# Designing a nanobody against a Sphingomonas head-tail adaptor protein

The target is a head-tail adaptor protein from an unclassified Sphingomonas, possibly just one domain of it. The site consists of strands and loops, with a helical aspartate alongside.

Target sequence: MRAGRLDRQIGICKYGIVTNEGGDDVEGFAPALAVAAGIKHLPGAERLQSAENAAMAPTVFLIRWSPDLDPDAPTGINPKDRIEYPVASGRFLNVTSAIELGRRDTIEIAATGAAD

The binder is a 120-residue nanobody, numbered sequentially along its chain rather than by an antibody scheme.

Starting nanobody: QVQLQESGGGLVQAGGSLRLSCAASGSIYRIHTMGWYRQAPGKQRELVAHSLSEDYSKYADSVKGRFTISRDNAKNTVYLQMNSLKPEDTAVYYCNANAFNRGPILREYWGQGTQVTVSS

Predicted complex (target, then binder):
């Protein structure tokens, strides 16, 4: 992976069990893990979509592969997780897929917003 | 079971410094995030600092430039260096971690807290 293509910061918000204000364990999201990311632009997709369809189309992020985020590992990125983009913005996208590209080189994360 | 143990709190004069430590122990496969929160009397618990990655930390606006979070992953320990302390920093400081212990489910853990008191 060439580091120059990772010109953004995103937050990876892992799904998990958190403690609410009453002290109970509930489902929720951990604080965002900040990682460098690039955005993959799919050819022609934007021309086929209205503003409504563009908001529903997946955003594709590319990040450096790591064992902690390996989508084939039980603890890696998976569709229960969400992406904060921009990082620390409070704007979230739901992960729909994550796959390894190359041999431990890149993770491609597809995520969608709002409709979910 | 994961346990978080804070240390380093105490009484200090305004303008002084303290360094808090928090060590995680128990059945830990991997720690995802670690951070510090605080709660002053009559106030809600608030974020102080999170170590979100090796190169990225998030701070409350009220402590930026004065507090520094750092992490030693080999020891499963997070530190909070608190410089230029003010009376308004008086609170119980709590360690927070999100970690995988024995299964694939990420879980949040809290320490018991350590008192920091800053006198005028």
């Amino acid at each position: 992976m060439r580091a120059g293509r990772l010109d953004r910061q995103i937050g990876i918000c892992k799904y998990g069990i958190v403690t609410n204000e009453g002290g109970d364990d509930v489902e929720g999201f951990a604080p965002a893990l900040a990682v460098a990311a690039g955005i993959k632009h799919l050819p022609g997709a934007e021309r086929l979509q209205s503003a409504e369809n563009a908001a529903m189309a997946p955003t594709v992020f590319l990040i450096r592969w790591s064992p902690d985020l390996d989508p084939d590992a039980p603890t890696g990125i998976n569709p229960k997780d969400r992406i904060e983009y921009p990082v620390a913005s409070g704007r979230f996208l739901n992960v729909t897929s994550a796959i390894e590209l190359g041999r431990r080189d890149t993770i491609e994360i597809a995520a969608t917003g709002a409709a979910d | 079971q994961v346990q978080l143990q804070e240390s380093g709190g105490g009484l200090v004069q305004a303008g002084g410094s303290l360094r808090l430590s928090c060590a995680a122990s128990g059945s830990i496969y991997r720690i995802h995030t670690m951070g510090w929160y605080r709660q002053a009397p009559g106030k809600q618990r608030e974020l102080v600092a999170h170590s979100l990655s090796e190169d990225y930390s998030k701070y409350a606006d009220s402590v930026k430039g004065r507090f520094t979070i750092s992490r030693d992953n080999a020891k499963n320990t997070v530190y909070l260096q608190m410089n230029s302390l003010k009376p308004e920093d008086t609170a119980v400081y709590y360690c927070n971690a999100n970690a995988f212990n024995r299964g694939p489910i990420l879980r949040e853990y809290w320490g018991q807290g350590t008192q920091v008191t800053v006198s005028s």

Every structure and outcome here is a computational prediction, untested by experiment. Each mutant is made from the current lead, initially the starting nanobody, and compared with it.

## L52M

Binder L52, in CDR2, only grazes target P31 through A34. Is the L52M mutant predicted to be a stronger binder?

Result: Yes, stronger, and it becomes the current lead. M52 packs against target A32, A34 and V87 and forms a backbone hydrogen bond with A34, which binder S53 now also touches. The flexible, unbranched methionine probably lets CDR2 settle closer to this strand.

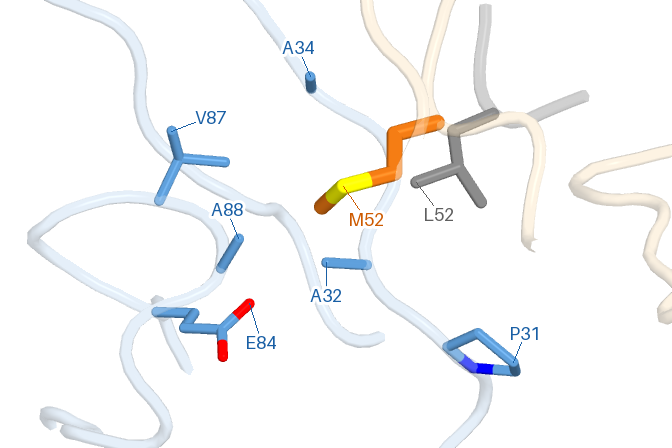
L52M near target A32, A34 and V87, with the old side chain gray, the new one orange and target residues blue. In every panel, a dashed line is a polar contact in that particular model; the text follows the consensus of the predictions, so the two can differ.

## R30Q

Binder R30, in CDR1, packs against target D68, forms a salt bridge with it, and hydrogen-bonds to its backbone and to target T75. Is R30Q a predicted improvement over the current lead?

Result: No, it is a step backward. Q30 still touches D68, but the salt bridge and hydrogen bonds disappear. A shorter, neutral amide seems a poor substitute for arginine beside this acid.

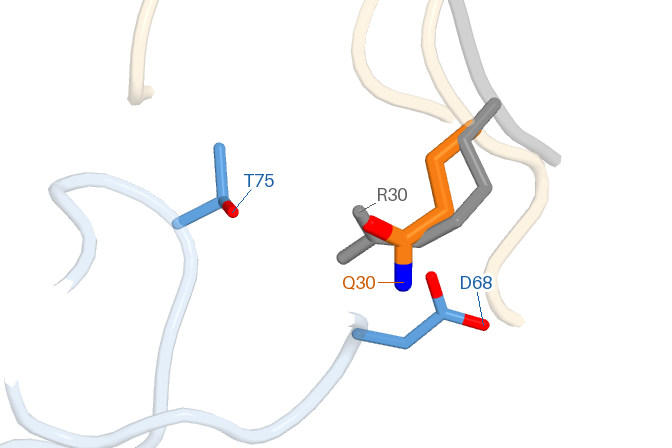
R30Q with target D68 and T75.

## F100L

Binder F100, in CDR3, rests against target K14 and T75. Would swapping the current lead for F100L improve predicted binding?

Result: No, it is a major setback, with no reliable binding pose. Leucine is still hydrophobic, so the ring's size and flat face probably matter here.

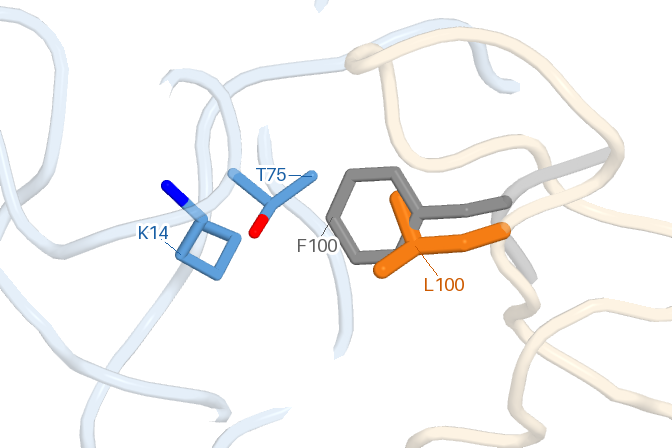
F100L with target K14 and T75.

## Y29D + T33R + Y56L + F100Q

Binder Y29 brushes target T75, and binder T33 touches target L33. Binder Y56 lies against target A34 and V87, and binder F100 against target K14 and T75. Is this combination expected to enhance or reduce affinity?

Result: It is expected to reduce it sharply, and the mutant cannot be placed confidently. Losing the ring at 100 may be enough, as F100L suggests, but the changes cannot be separated.

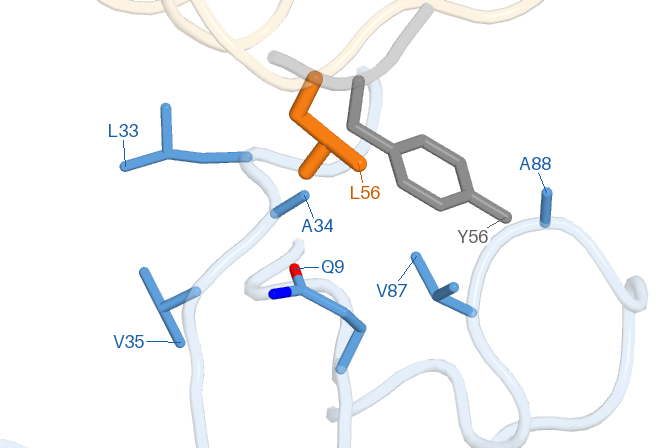
Y56L laid onto the earlier design's pose, near target L33, A34 and V87.

## F100Y

This change adds a hydroxyl to the binder ring that contacts target K14 and T75. Would F100Y be predicted to bind better or worse than the current lead?

Result: Neither; about the same, so F100 stays. Y100 packs on target T75 and hydrogen-bonds to its backbone, while the K14 contact passes to binder L106. Either aromatic ring appears to serve.

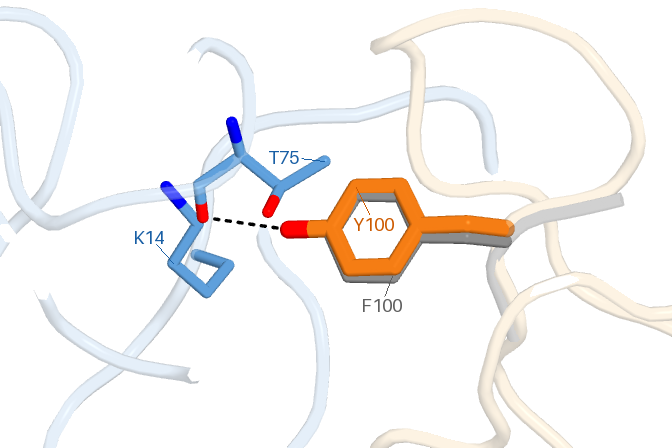
F100Y with target K14 and T75.

## G103D

Binder G103, in CDR3, makes only glancing contact with target T75. Is G103D a stronger binder in the prediction?

Result: No, it binds about as well and is not kept. D103 has no lasting target contact, although binder P104 gains target T75 and binder L106 gains target K14 and G16. The aspartate probably faces solvent, where charge costs little.

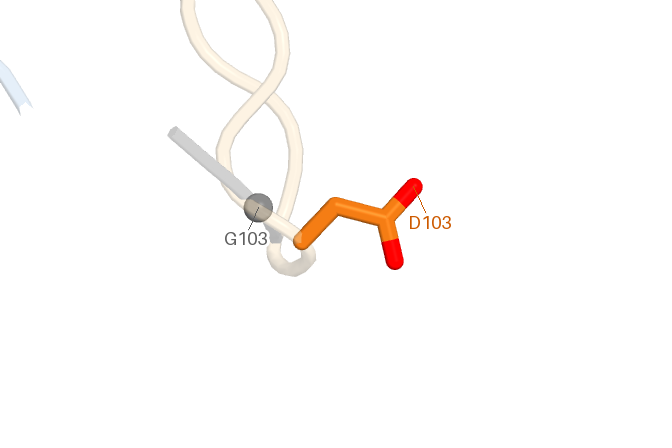
G103D, with no target residue close enough to be drawn.

## H50T + M52E + K58G + L106S

Binder H50 touches target P31 and hydrogen-bonds to the A32 backbone, while binder M52 engages target A32, A34 and V87. Binder K58 skims target A88, and binder L106 pairs backbones with target I17. Does this mutant improve on the current lead's predicted binding?

Result: No, it is a large step backward, leaving no dependable pose. A glutamate among nonpolar target residues is one plausible cause, but no change is tested alone.

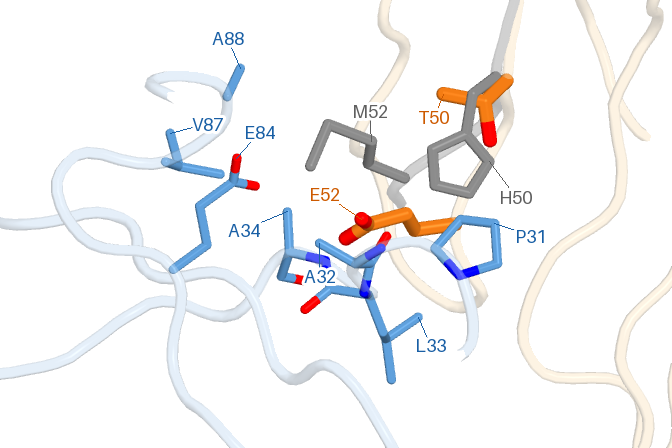
M52E + H50T laid onto the earlier design's pose, near target P31, A32, A34 and V87.

## R107D

Binder R107, in CDR3, lies against target I17 and forms a salt bridge with target D25. Would adopting R107D improve predicted binding?

Result: No, it is a severe setback, with no convincing complex. Aspartate would likely repel D25, and it lacks the long side chain that covers I17.

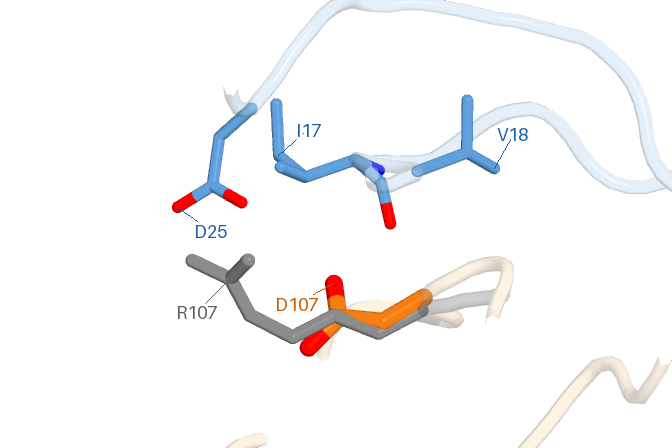
R107D with target I17, V18 and D25.

## T33Q + S53I + P104S + E108R

Binder T33, S53 and P104 touch target L33, A34 and P74, respectively. Binder E108 packs on target V18 and hydrogen-bonds to the backbones of I17 and T19. Is the expected effect on affinity enhancing or reducing?

Result: Strongly reducing, and no trustworthy pose emerges. Arginine may be unable to replace glutamate as an acceptor for the T19 backbone, though the other changes could matter as much.

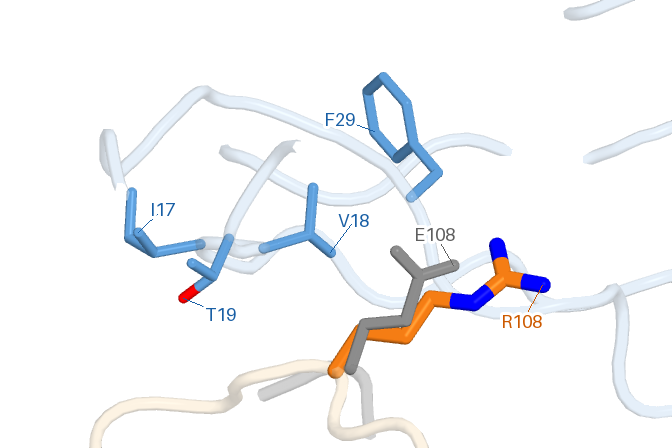
E108R with target I17, V18, T19 and F29.

## N98F

Binder N98, in CDR3, contacts only target A30. Should N98F bind better or worse than the current lead?

Result: Better, by prediction, and it becomes the current lead. F98 packs against target V18, F29, A30 and P31. The ring appears to cover a hydrophobic patch that the small, polar asparagine leaves mostly unused.

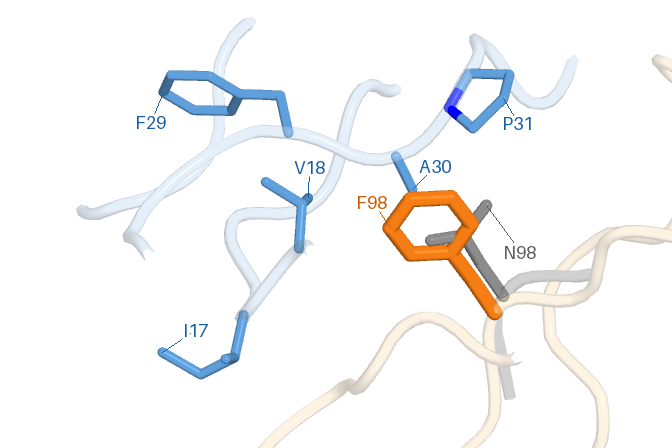
N98F with target V18, F29, A30 and P31.

## H32D + M52L + L106M + E108L

Binder H32 touches target K14 and L33. Binder M52 touches target A32 and pairs backbones with A34. Binder L106 and E108 both pair backbones with target I17, with L106 also contacting K14, and E108 contacting V18 and T19. Is this mutant a stronger predicted binder?

Result: No, it is much weaker. M106 and L108 retain the I17 pairing and their packing, and binder I105 gains target I17. However, the hydrogen bonds to target T19 and A34 vanish, and L52 shifts to target L33. D32 only grazes target K14, which binder F100 no longer touches. These losses probably add up, with individual shares unknown.

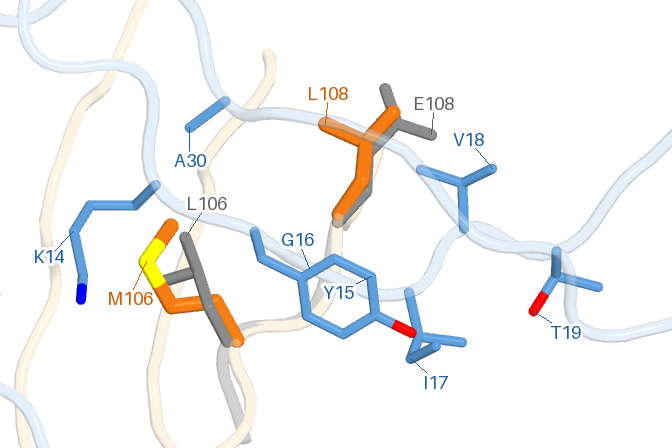
L106M + E108L with target K14, I17, V18 and T19.

## F100Y with F98 in place

Binder F100 still contacts target K14 and T75. Is F100Y a predicted improvement in this background?

Result: No, it is on par, and the current lead stands. Y100 again packs on target T75 and bonds to its backbone, but binder Y29 loses its T75 contact and binder R30 its bond to that backbone. The gain and losses may cancel.

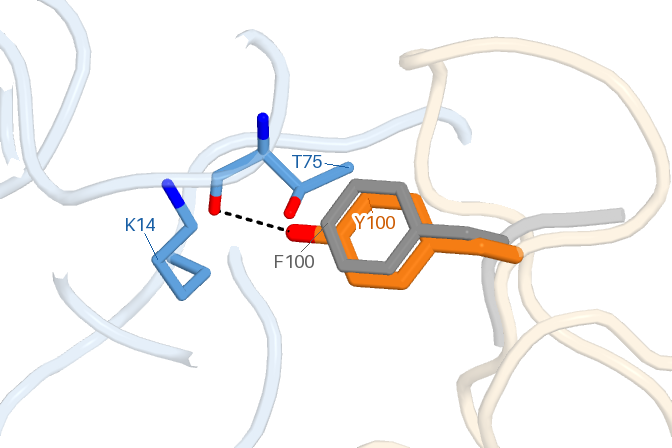
F100Y beside target K14 and T75.

## F98S

Binder F98 covers target V18, F29, A30 and P31. Would switching to F98S improve predicted binding?

Result: No, it is a setback. S98 scarcely reaches target A30, and new contacts from binder T33 to target L33 and binder W110 to target T19 do not compensate. Like asparagine, serine seems too small and polar for this patch.

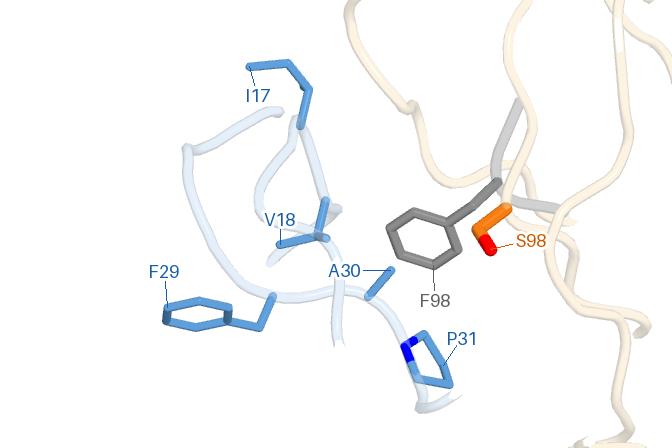
F98S with target V18, F29, A30 and P31.

## H32N + T33N + F100Y + P104Y

Binder H32 contacts target K14 and L33, and binder T33 just reaches target P31. Binder F100 sits on target K14 and T75, and binder P104 on target P74. Is this set expected to be affinity-enhancing or affinity-reducing?

Result: It is expected to be enhancing, and the whole set enters the current lead. N33 packs on target P31 and hydrogen-bonds to its backbone. Y104 spans target P74 and T75, Y100 keeps T75, and N32 makes only light contacts. Binder L106 gains target G16, while binder R30 loses its bond to the T75 backbone. Since F100Y alone is neutral, N33 and Y104 are plausible contributors, but neither is isolated.

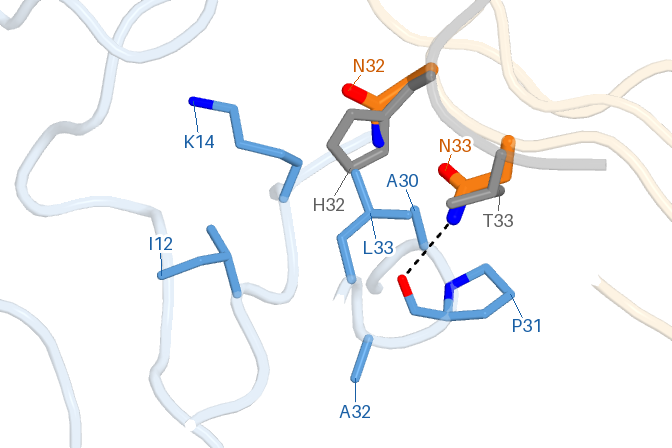
H32N + T33N with target K14, A30, P31 and L33.

## R30E

Binder R30 forms a salt bridge with target D68 and a hydrogen bond with target T75. Would R30E bind better or worse in the prediction?

Result: Worse than the current lead. E30 keeps a hydrogen bond to T75 but brings a negative charge close to D68. Together with R30Q, this suggests that the positive charge matters.

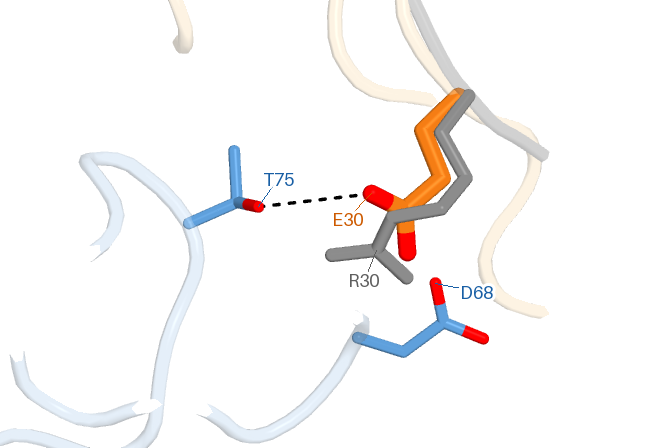
R30E with target D68 and T75.

## Y29K

Binder Y29, in CDR1, leans on target T75. Is Y29K predicted to bind more strongly?

Result: No, it binds about as well, and Y29 stays. K29 makes no consistent target contact, and binder L106 loses target G16. The ring seems dispensable, perhaps because binder Y100 and Y104 also cover T75.

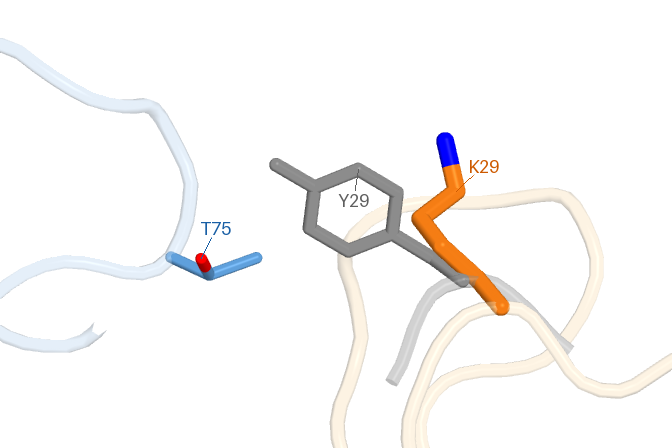
Y29K with target T75.

## L106R

Binder L106 packs against target K14 and G16 and pairs backbones with I17. Is L106R a modelled improvement over the current lead?

Result: No, it is a big step backward, without a credible pose. A bulky positive side chain beside target K14 could cause repulsion and disturb the backbone pairing.

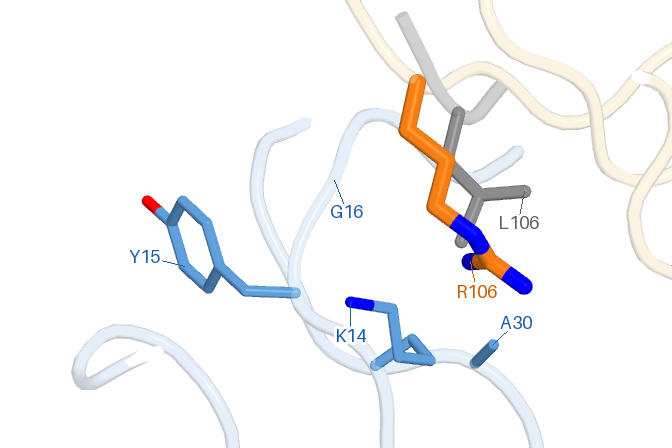
L106R with target K14, Y15, G16 and A30.

## N33F + S53R + F98L + R107K

Binder N33 hydrogen-bonds to the target P31 backbone, and binder S53 grazes target A34. Binder F98 covers target V18, A30 and P31, and binder R107 engages target I17 and D25. Would trading the current lead for this mutant improve predicted binding?

Result: No, it is a major setback, and no binding mode is predicted with confidence. Phenylalanine cannot make the N33 side chain's hydrogen bond, and leucine may cover less than F98, but the cause remains unresolved.

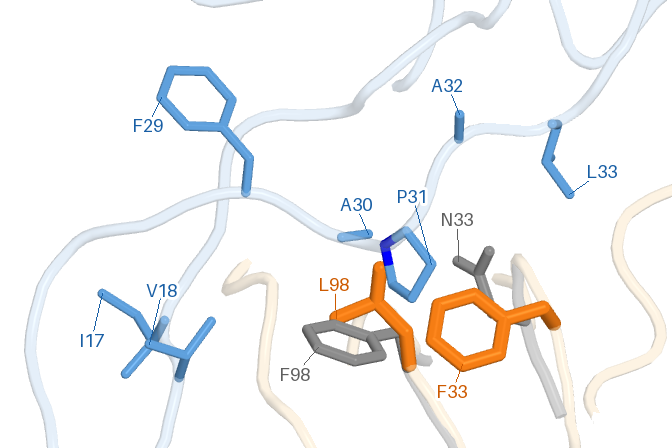
F98L + N33F laid onto the earlier design's pose, near target V18, A30 and P31.

## What the target wants

The best design carries H32N + T33N + L52M + N98F + F100Y + P104Y. It is predicted to bind far better than the start, with a confidently modelled interface.

Final nanobody: QVQLQESGGGLVQAGGSLRLSCAASGSIYRINNMGWYRQAPGKQRELVAHSMSEDYSKYADSVKGRFTISRDNAKNTVYLQMNSLKPEDTAVYYCNAFAYNRGYILREYWGQGTQVTVSS

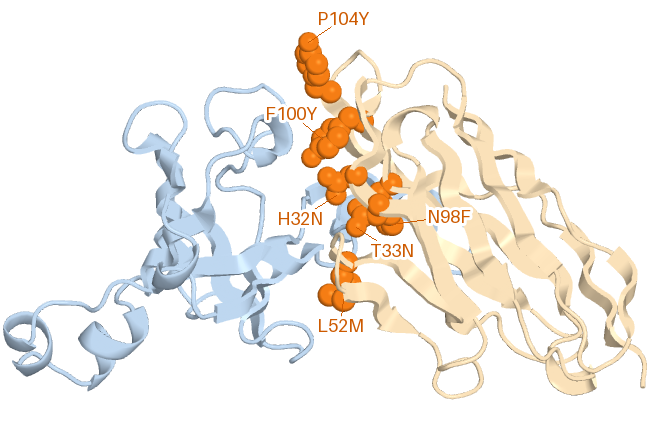
The final complex, with the target pale blue, the binder pale orange and side chains that differ from the start as orange spheres.

The predictions favor backbone pairing supported by hydrophobic packing. Binder L106 and E108 pair with target I17, E108 also bonds to target T19, and binder M52 pairs with target A34. They favor phenylalanine at binder 98, over target V18, A30 and P31, and either phenylalanine or tyrosine at binder 100, against target T75. Arginines at binder 30 and 107 suit target D68 and D25. Binder N33, against target P31, and Y104, over target P74 and T75, have support only as part of a combination.

Binder positions 29 and 103 tolerate the charged residues tried. The predictions argue against glutamine or glutamate at 30, small polar residues at 98, leucine at 100, arginine at 106 and aspartate at 107.